# Reading an antibody interface on a Chlorobaculum nucleotidyl transferase domain

A phenylalanine projects from a target helix, among acidic neighbours, and presents its ring to two antibody loops at once. The target is a polymerase nucleotidyl transferase domain-containing protein from Chlorobaculum, possibly just one domain of it, and the binder is an antibody Fv.

Target sequence: MNIEDHLDKLNEACKRFNIRRLYLVGSFASGKNTEKSDVDFLVSFNDLSTDGIADRYFGFLDFLKEELHEDVDLIEESAIKNPFFRNSINRNRKLIYG

Starting heavy and light chains: VH: QVQLQESGPGLVAPSQSLSITCTVSGFSLTRYLVNWVRQPPGKGLEWLGMIIFNEDVLYNSALKSRLSISKDNSKSQVFLKMNSLHTDDTARYYCARLSRRGMDYWGQGTTVTVSS VL: DIVLTQSPASLSASVGETVTITCRASGNIDNKLAWYQQKQGKSPQLLVYYASNLADGVPSRFSGSGSGTQYSLKINSLQPDDFGSYYCQHSYSSPWTFGGGTKLEIK

Here is the predicted structure of the unmutated complex.
Amino acid sequence: MNIEDHLDKLNEACKRFNIRRLYLVGSFASGKNTEKSDVDFLVSFNDLSTDGIADRYFGFLDFLKEELHEDVDLIEESAIKNPFFRNSINRNRKLIYG
Amino acid sequence: QVQLQESGPGLVAPSQSLSITCTVSGFSLTRYLVNWVRQPPGKGLEWLGMIIFNEDVLYNSALKSRLSISKDNSKSQVFLKMNSLHTDDTARYYCARLSRRGMDYWGQGTTVTVSS
Amino acid sequence: DIVLTQSPASLSASVGETVTITCRASGNIDNKLAWYQQKQGKSPQLLVYYASNLADGVPSRFSGSGSGTQYSLKINSLQPDDFGSYYCQHSYSSPWTFGGGTKLEIK
């Protein structure tokens, strides 16, 4: 899977789901992915309301799985509390949208 | 395997507080949301609230003044606290995992009786 | 608050029959409706989400339909394992609410 082939649809979906920023992270971002690797994304949303966050998050996750035909791990940025994990994930991130 | 399990006090006196712990396994609290739902004996289901990724909570407004929901992602635990108990708070208390599919996994529930 | 009104509150039916349970919302909920089954003494189990999608492992004899304010759960060819209580629930706006339930009893 090559992320560059999906950028138009990814950007369109980010608008539809009201995403503020989307990064590719992990092994696909660093180019160290294997056949068993999940595609890892880091996401933040514009809307701070809790009422619709489940629909936005899970709807976008479903889109990613269908579009990429891969196992996807979607990390919501505000869920990260561990500073060592935050530093690790930010080291090799690739901006996709925002 | 996805599991949720509630652990609570059983019997509590009126005006006191209850605390219930929901321990989860088979999924991460950073990827799924957790709801609290209760069911009085012989009655229907009542939604209490939902904790989201950043630990913000959406509360049932009728109960908000008495409820506190929190979590510890590293311990895979979600906590419910309710203050100023009444006998009407007697119920089976559930935690349930939320995904796009709705509340797709529920704990067995724990019964809390506020002494009559 | 959006109120969900279920009909009927209870019904009796025989194995092999088809039954329909309805859920009416006091305002539009944009298909953000789930159906749960609760057997006596057990936790609720998700049957249908987003009005019409079956949850994993749910037999195809269950189906959900509807839109706007009117929703239905249909159970074809009732089995002994189907009796219990059924609840609709919306996730459109806070607070999330359940319908009052429908108790399905075997005749």

All structures and changes in binding here are predictions, not measurements. Numbering runs sequentially along each chain, without an antibody numbering scheme. Each mutant is built on the reference, the best design so far, and compared with it.

## 1. Heavy T30I/light Y50I

Heavy T30, in CDR-H1, rests on target A79, while light Y50, in CDR-L2, hydrogen-bonds to target D55. What happens when both become isoleucine?

Result: The mutant is expected to be a stronger binder and becomes the reference. Heavy I30 touches target I75 as well as A79, while light I50 makes no lasting contact. The added hydrophobic packing may outweigh the lost hydrogen bond, though the two mutations are not separated.

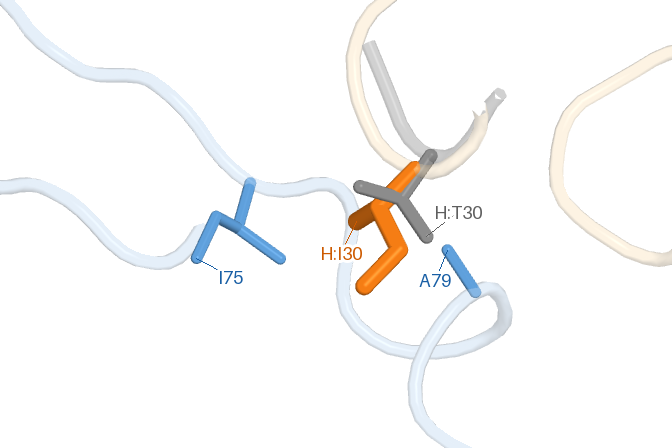
Heavy T30I beside target I75 and A79, with the old side chain gray, the new one orange and the target's residues blue. Here and below, any dashes link polar atoms that lie close in one sampled model; the text follows the consensus of the predictions, so the two can differ.

## 2. Heavy I30Y/F53W

Heavy I30 lies against target I75 and A79, and heavy F53, in CDR-H2, against I53, Y57, E76 and A79. How do larger aromatics fare here?

Result: A much weaker binder is expected. Heavy W53 keeps the same partners, but Y30 loses target I75, as does heavy R31, and heavy L33 leaves target A54 and F58. The extra bulk may displace CDR-H1.

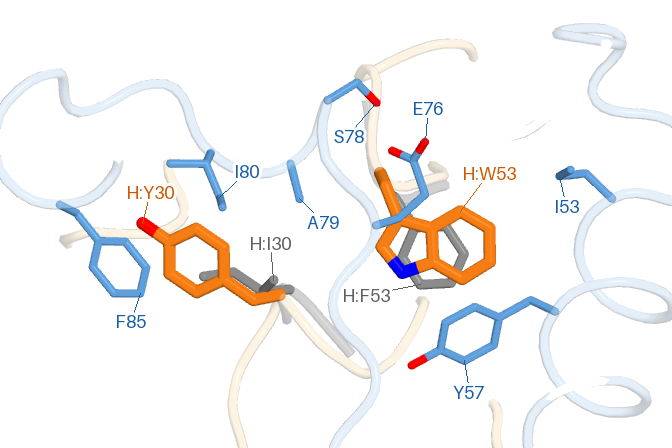
Heavy F53W and I30Y among target I53, Y57, E76, A79 and F85.

## 3. Heavy R31K/N54Q

Heavy R31 forms a salt bridge with target D73 and packs against I75, both on a strand; heavy N54 touches target S78. Do two conservative mutations matter?

Result: This pair is expected to make a much weaker binder. Heavy K31 keeps the salt bridge and makes a backbone hydrogen bond to target Y57, but loses I75. Heavy Q54 still meets S78. Preserving charge is apparently not enough, although either mutation could be responsible.

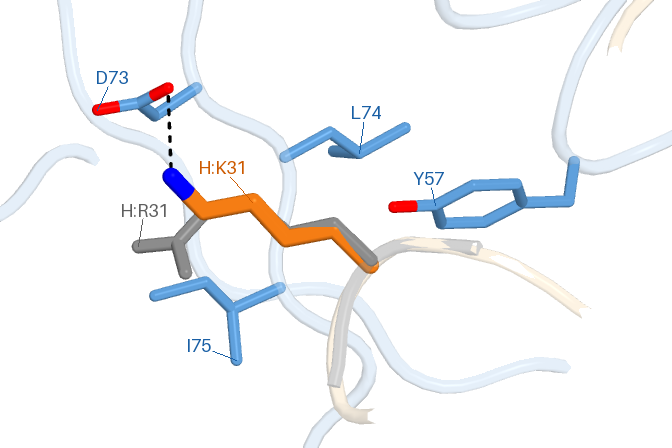
Heavy R31K near target Y57, D73, L74 and I75.

## 4. Heavy E55R/L98T

Heavy E55 only brushes target K81, and heavy L98, in CDR-H3, grazes target A54 and F58. What follows from reversing one charge and shortening the leucine?

Result: The mutant is expected to be a much weaker binder. Heavy R55 puts a positive charge near K81, so repulsion is plausible. Heavy T98 remains marginal, and heavy R31 stops packing on target D73 and I75.

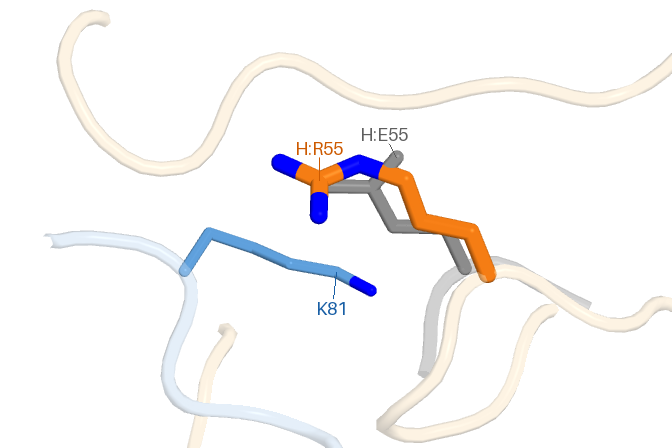
Heavy E55R beside target K81.

## 5. Heavy D56L

Heavy D56, in CDR-H2, sits against T50 in a target loop. How does a nonpolar side chain of similar shape compare?

Result: We expect a weaker binder. Heavy L56 moves to target S49, heavy I52 and L58 both lose T50, and target F58 trades heavy Y32 for L98. Aspartate may suit this polar loop better.

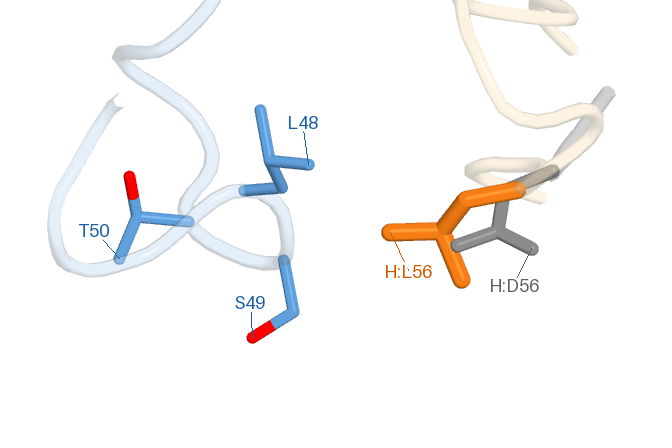
Heavy D56L with target L48, S49 and T50.

## 6. Heavy E55W

Heavy E55 has only its glancing contact with target K81. What does a large, neutral ring do there?

Result: This one is expected to be a stronger binder, and it becomes the reference. Heavy W55 packs on target A79 and K81, probably using the lysine's hydrocarbon stretch as a surface. Heavy L98 gains target F58 and light S94 gains a backbone hydrogen bond to target D51, though some contacts with T50 and S78 go.

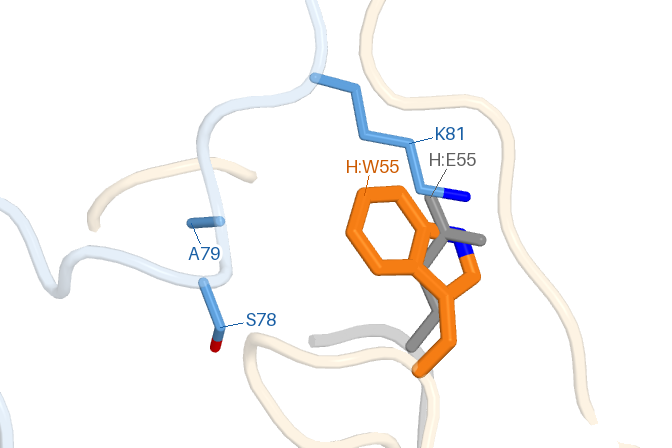
Heavy E55W next to target S78, A79 and K81.

## 7. Heavy F53L/D56Y

Heavy F53 now touches target Y57, E76 and A79, and heavy D56 hydrogen-bonds to target S49. What if the first position gives up a ring and the second acquires one?

Result: The expectation is a much weaker binder, in a different pose. Heavy L53 reaches target F45 and I53 but loses A79. Heavy Y56 bonds to the target T50 backbone and packs on T50, I53 and A54. These new contacts may come at the expense of the overall fit.

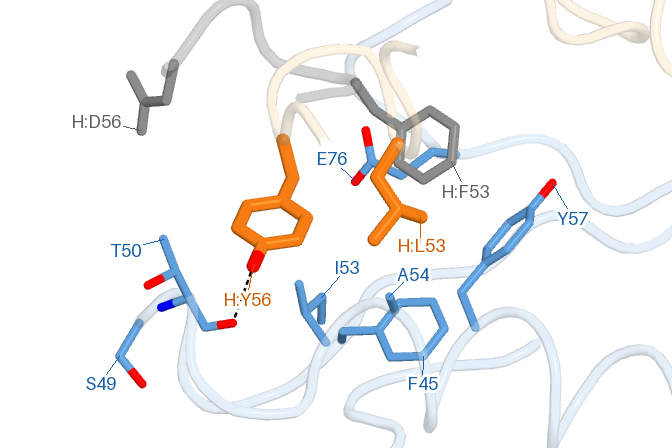
Heavy F53L and D56Y amid target F45, T50, I53, Y57 and E76.

## 8. Heavy L33R/light S94T

Heavy L33 covers A54 and F58 on the target helix. Light S94, in CDR-L3, bonds through its backbone to target D51. How does the site respond to arginine and threonine?

Result: The mutant is expected to be a much weaker binder, and it has no reliable pose. Burying a charge against that nonpolar patch would likely be costly, but this is only an inference, and the threonine may contribute.

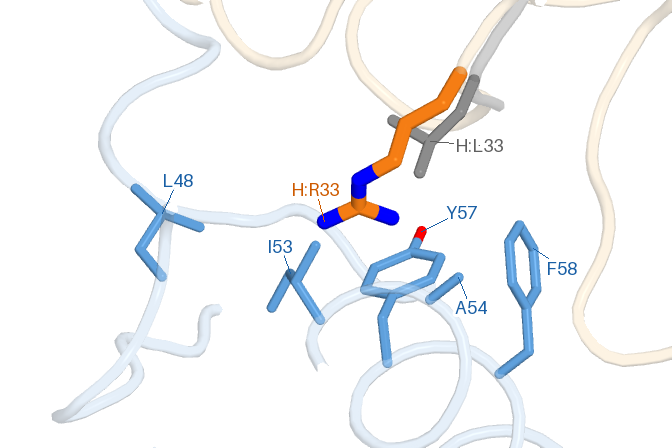
Heavy L33R, laid onto the earlier design's pose, near target A54, Y57 and F58.

## 9. Heavy R31Y/I52V

Heavy R31 has a salt bridge with target D73, packing on D73 and I75, and a backbone hydrogen bond to Y57. Heavy I52 touches target L48. What do tyrosine and the smaller valine bring?

Result: A stronger binder is expected, and both mutations enter the reference. Heavy Y31 gives up the salt bridge but keeps the backbone bond and lies along target D73, L74 and I75. Heavy V52 settles on target T50 and I53, while heavy D56 bonds to T50. Better packing at either position could explain the gain.

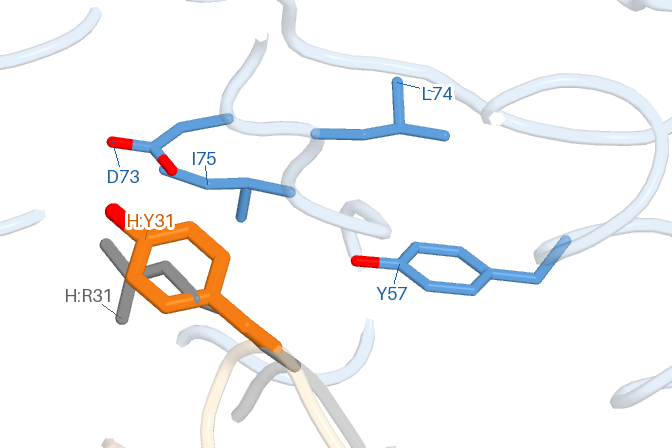
Heavy R31Y with target Y57, D73, L74 and I75.

## 10. Heavy V52P

Heavy V52 nestles against target T50 and I53. Is proline, similar in size, interchangeable with it?

Result: Proline is expected to give a much weaker binder. It touches the same residues, but heavy W55 abandons target A79 and K81 for D47, and heavy D56 loses its hydrogen bond. Proline's constrained backbone probably reshapes CDR-H2.

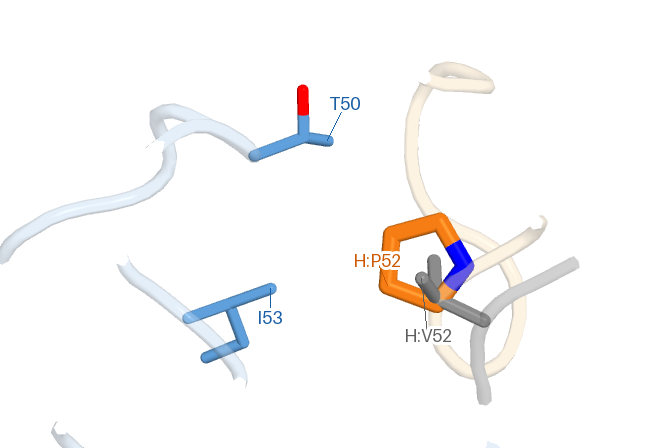
Heavy V52P against target T50 and I53.

## 11. Heavy Y31F/F53Y

Heavy Y31 lines the target strand from D73 to I75, and heavy F53 contacts target I53, Y57, E76 and A79. What if a hydroxyl moves from one ring to the other?

Result: The swap is expected to yield a much weaker binder. Both rings keep their partners, though heavy I30 loses target I75 and heavy V52 loses T50. The contacts do not explain so large a drop; a poorly accommodated hydroxyl at heavy 53 is one possibility.

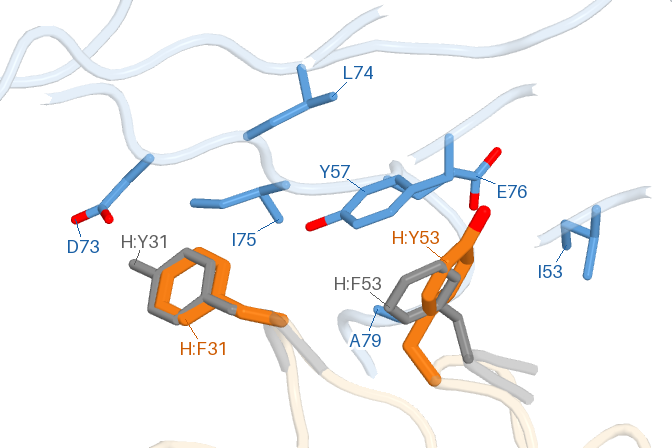
Heavy F53Y and Y31F among target I53, Y57, D73, I75 and E76.

## 12. Heavy I30L

Heavy I30 now packs on target I75 and F85. Does the position of its branch matter?

Result: The mutant is expected to be a comparable binder, and the reference stays. Heavy L30 keeps F85 and exchanges I75 for A79, suggesting that this hydrophobic patch accepts either shape.

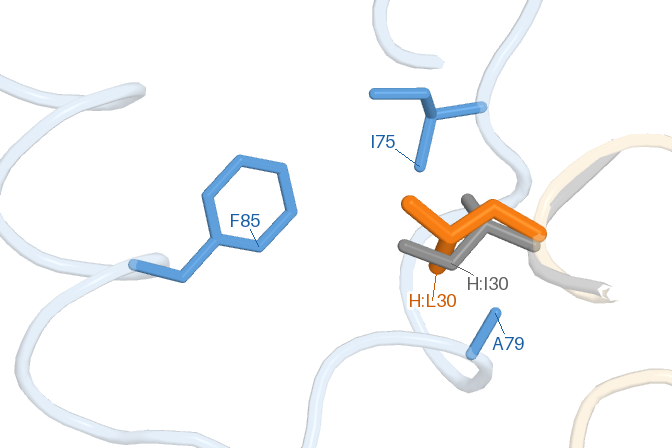
Heavy I30L with target I75, A79 and F85.

## 13. Heavy R101N

Heavy R101, in CDR-H3, makes a salt bridge with target D55 and a hydrogen bond to its backbone. What does a short, neutral amide do instead?

Result: We expect about as strong a binder, so the reference keeps arginine. Heavy N101 still hydrogen-bonds to D55, although heavy L98 loses target F58. A polar partner seems sufficient, perhaps because light K32 also offers D55 a positive charge.

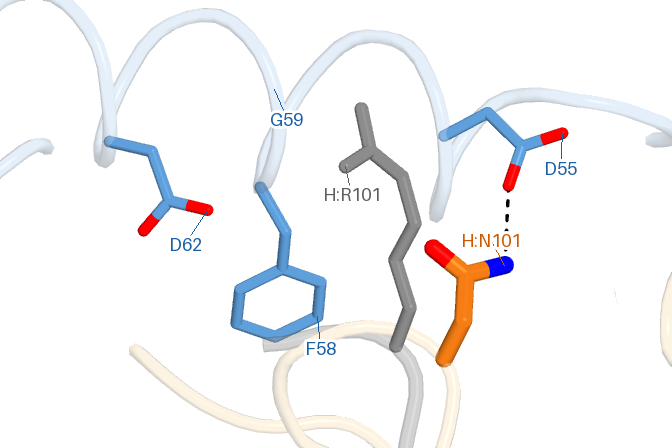
Heavy R101N near target D55, F58, G59 and D62.

## 14. Heavy F53L

Heavy F53 spans target I53, Y57, E76 and A79. How does leucine fare there on its own?

Result: It is expected to make a much weaker binder. Heavy L53 holds only Y57 and E76, and farther away heavy R101 and light S94 lose their bonds to target D55 and D51. The phenyl ring probably fills this space in a way that seats the whole Fv.

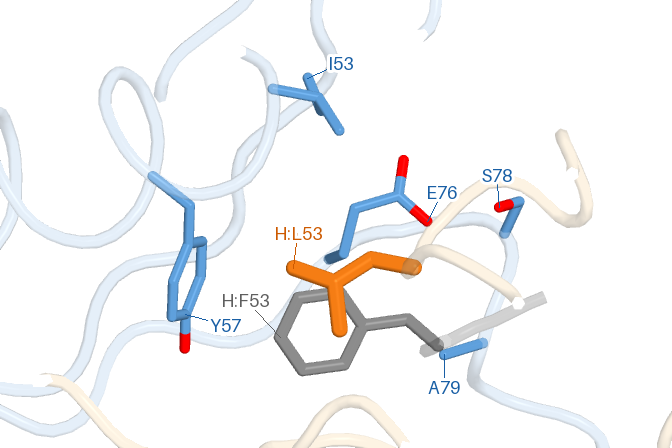
Heavy F53L amid target I53, Y57, E76, S78 and A79.

## 15. Heavy D56I/S99T

Heavy D56 packs on and hydrogen-bonds to target T50, while heavy S99 skims target F58. What comes of two β-branched replacements?

Result: A much weaker binder is expected, and its placement is too uncertain to read contacts from. Isoleucine's side chain cannot hydrogen-bond, which may matter, but threonine's share is unknown.

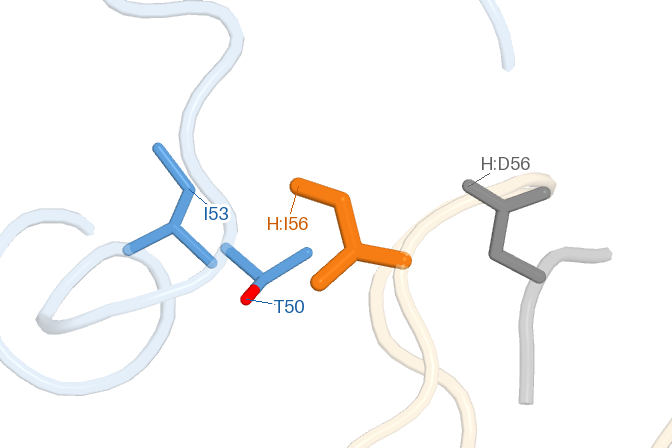
Heavy D56I beside target T50 and I53.

## 16. Heavy D56L

Heavy D56 has a hydrogen bond to target T50 that it lacked in mutant 5. How does leucine compare in this setting?

Result: Here it is expected to give a much weaker binder. Heavy L56 packs on target T50 and I53 without the bond; heavy V52 loses T50 and heavy F53 loses target A79. Aspartate likely helps position the loop.

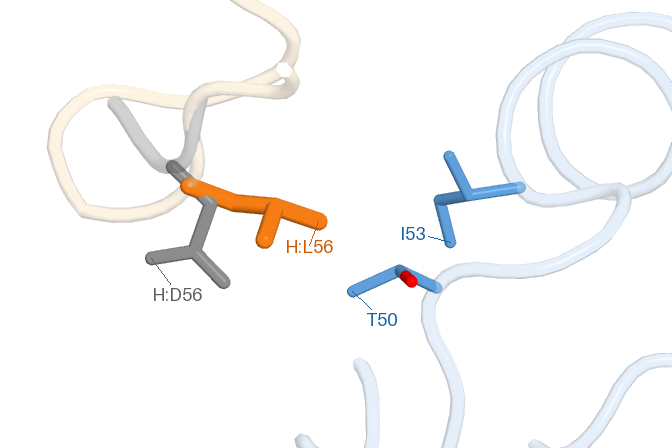
Heavy D56L with target T50 and I53, the old binder laid onto the new pose.

## 17. Heavy V52L/light S94Y

Heavy V52 contacts target T50 and I53, and the light S94 backbone bonds to target D51. What happens when both side chains grow?

Result: The mutant is expected to be a weaker binder. Light Y94 keeps the bond and adds packing on D51, but heavy L52 shifts to target L48 and S49, and heavy L33 loses target A54 and F58. The added volume may lift the antibody off the helix.

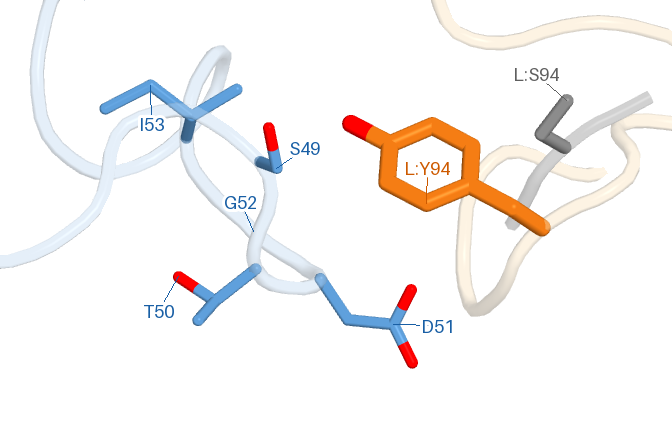
Light S94Y beside target T50, D51 and G52.

## 18. Heavy F53N/light S94N

Heavy F53 sits among target I53, Y57, E76 and A79, and light S94 bonds to target D51. How does asparagine serve at both?

Result: We expect a much weaker binder, with no dependable pose. Loss of the ring is the likelier cause, given mutant 14, although the light mutation is never tested alone.

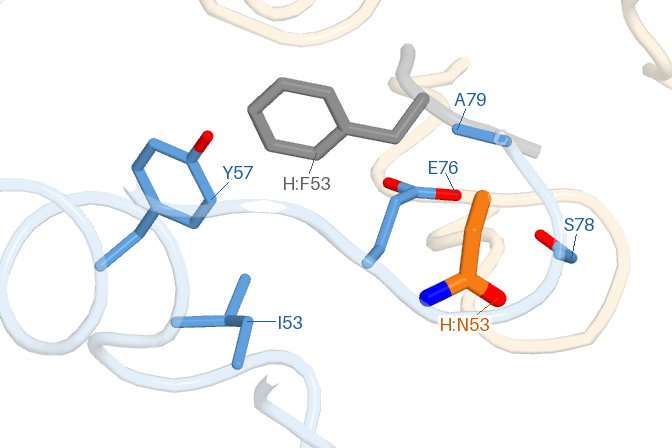
Heavy F53N among target I53, Y57, E76, S78 and A79.

## What the target wants from a binder

The best design is mutant 9, carrying heavy T30I/R31Y/I52V/E55W and light Y50I. It is expected to be a much stronger binder than the start, and its interface is modelled with confidence.

Final sequences: VH: QVQLQESGPGLVAPSQSLSITCTVSGFSLIYYLVNWVRQPPGKGLEWLGMIVFNWDVLYNSALKSRLSISKDNSKSQVFLKMNSLHTDDTARYYCARLSRRGMDYWGQGTTVTVSS VL: DIVLTQSPASLSASVGETVTITCRASGNIDNKLAWYQQKQGKSPQLLVYIASNLADGVPSRFSGSGSGTQYSLKINSLQPDDFGSYYCQHSYSSPWTFGGGTKLEIK

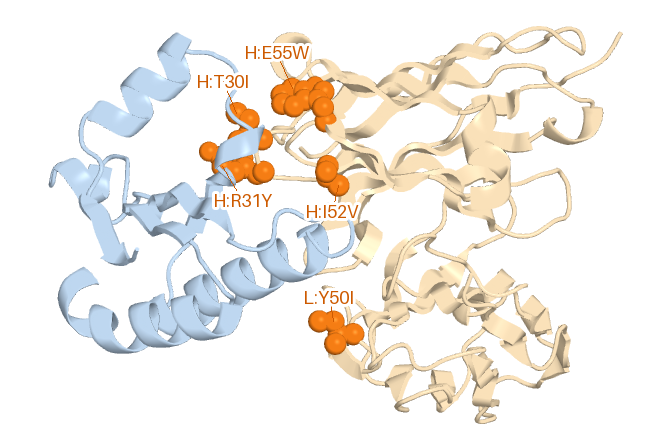
The whole final complex, with the target pale blue, the binder pale orange and side chains that differ from the start as orange spheres.

The predictions favor an interface carried mainly by the heavy chain. In CDR-H1, they favor isoleucine or leucine at 30 near target F85, tyrosine at 31 along the D73–I75 strand, and leucine at 33 over A54 and F58. In CDR-H2, they favor a compact valine at 52, phenylalanine at 53, tryptophan at 55 against target A79 and K81, and aspartate at 56 bonding to T50. The preferences at heavy 31, 33 and 52 rest largely on paired mutations.

Polar contacts complete the site: heavy R100 with target D62, light K32 and heavy arginine or asparagine at 101 with D55, and the light S94 backbone with D51.

The predictions argue against replacing heavy F53, putting proline at heavy 52 or making heavy 56 hydrophobic. More tentatively, they discourage a positive charge facing target K81 or buried against A54 and F58.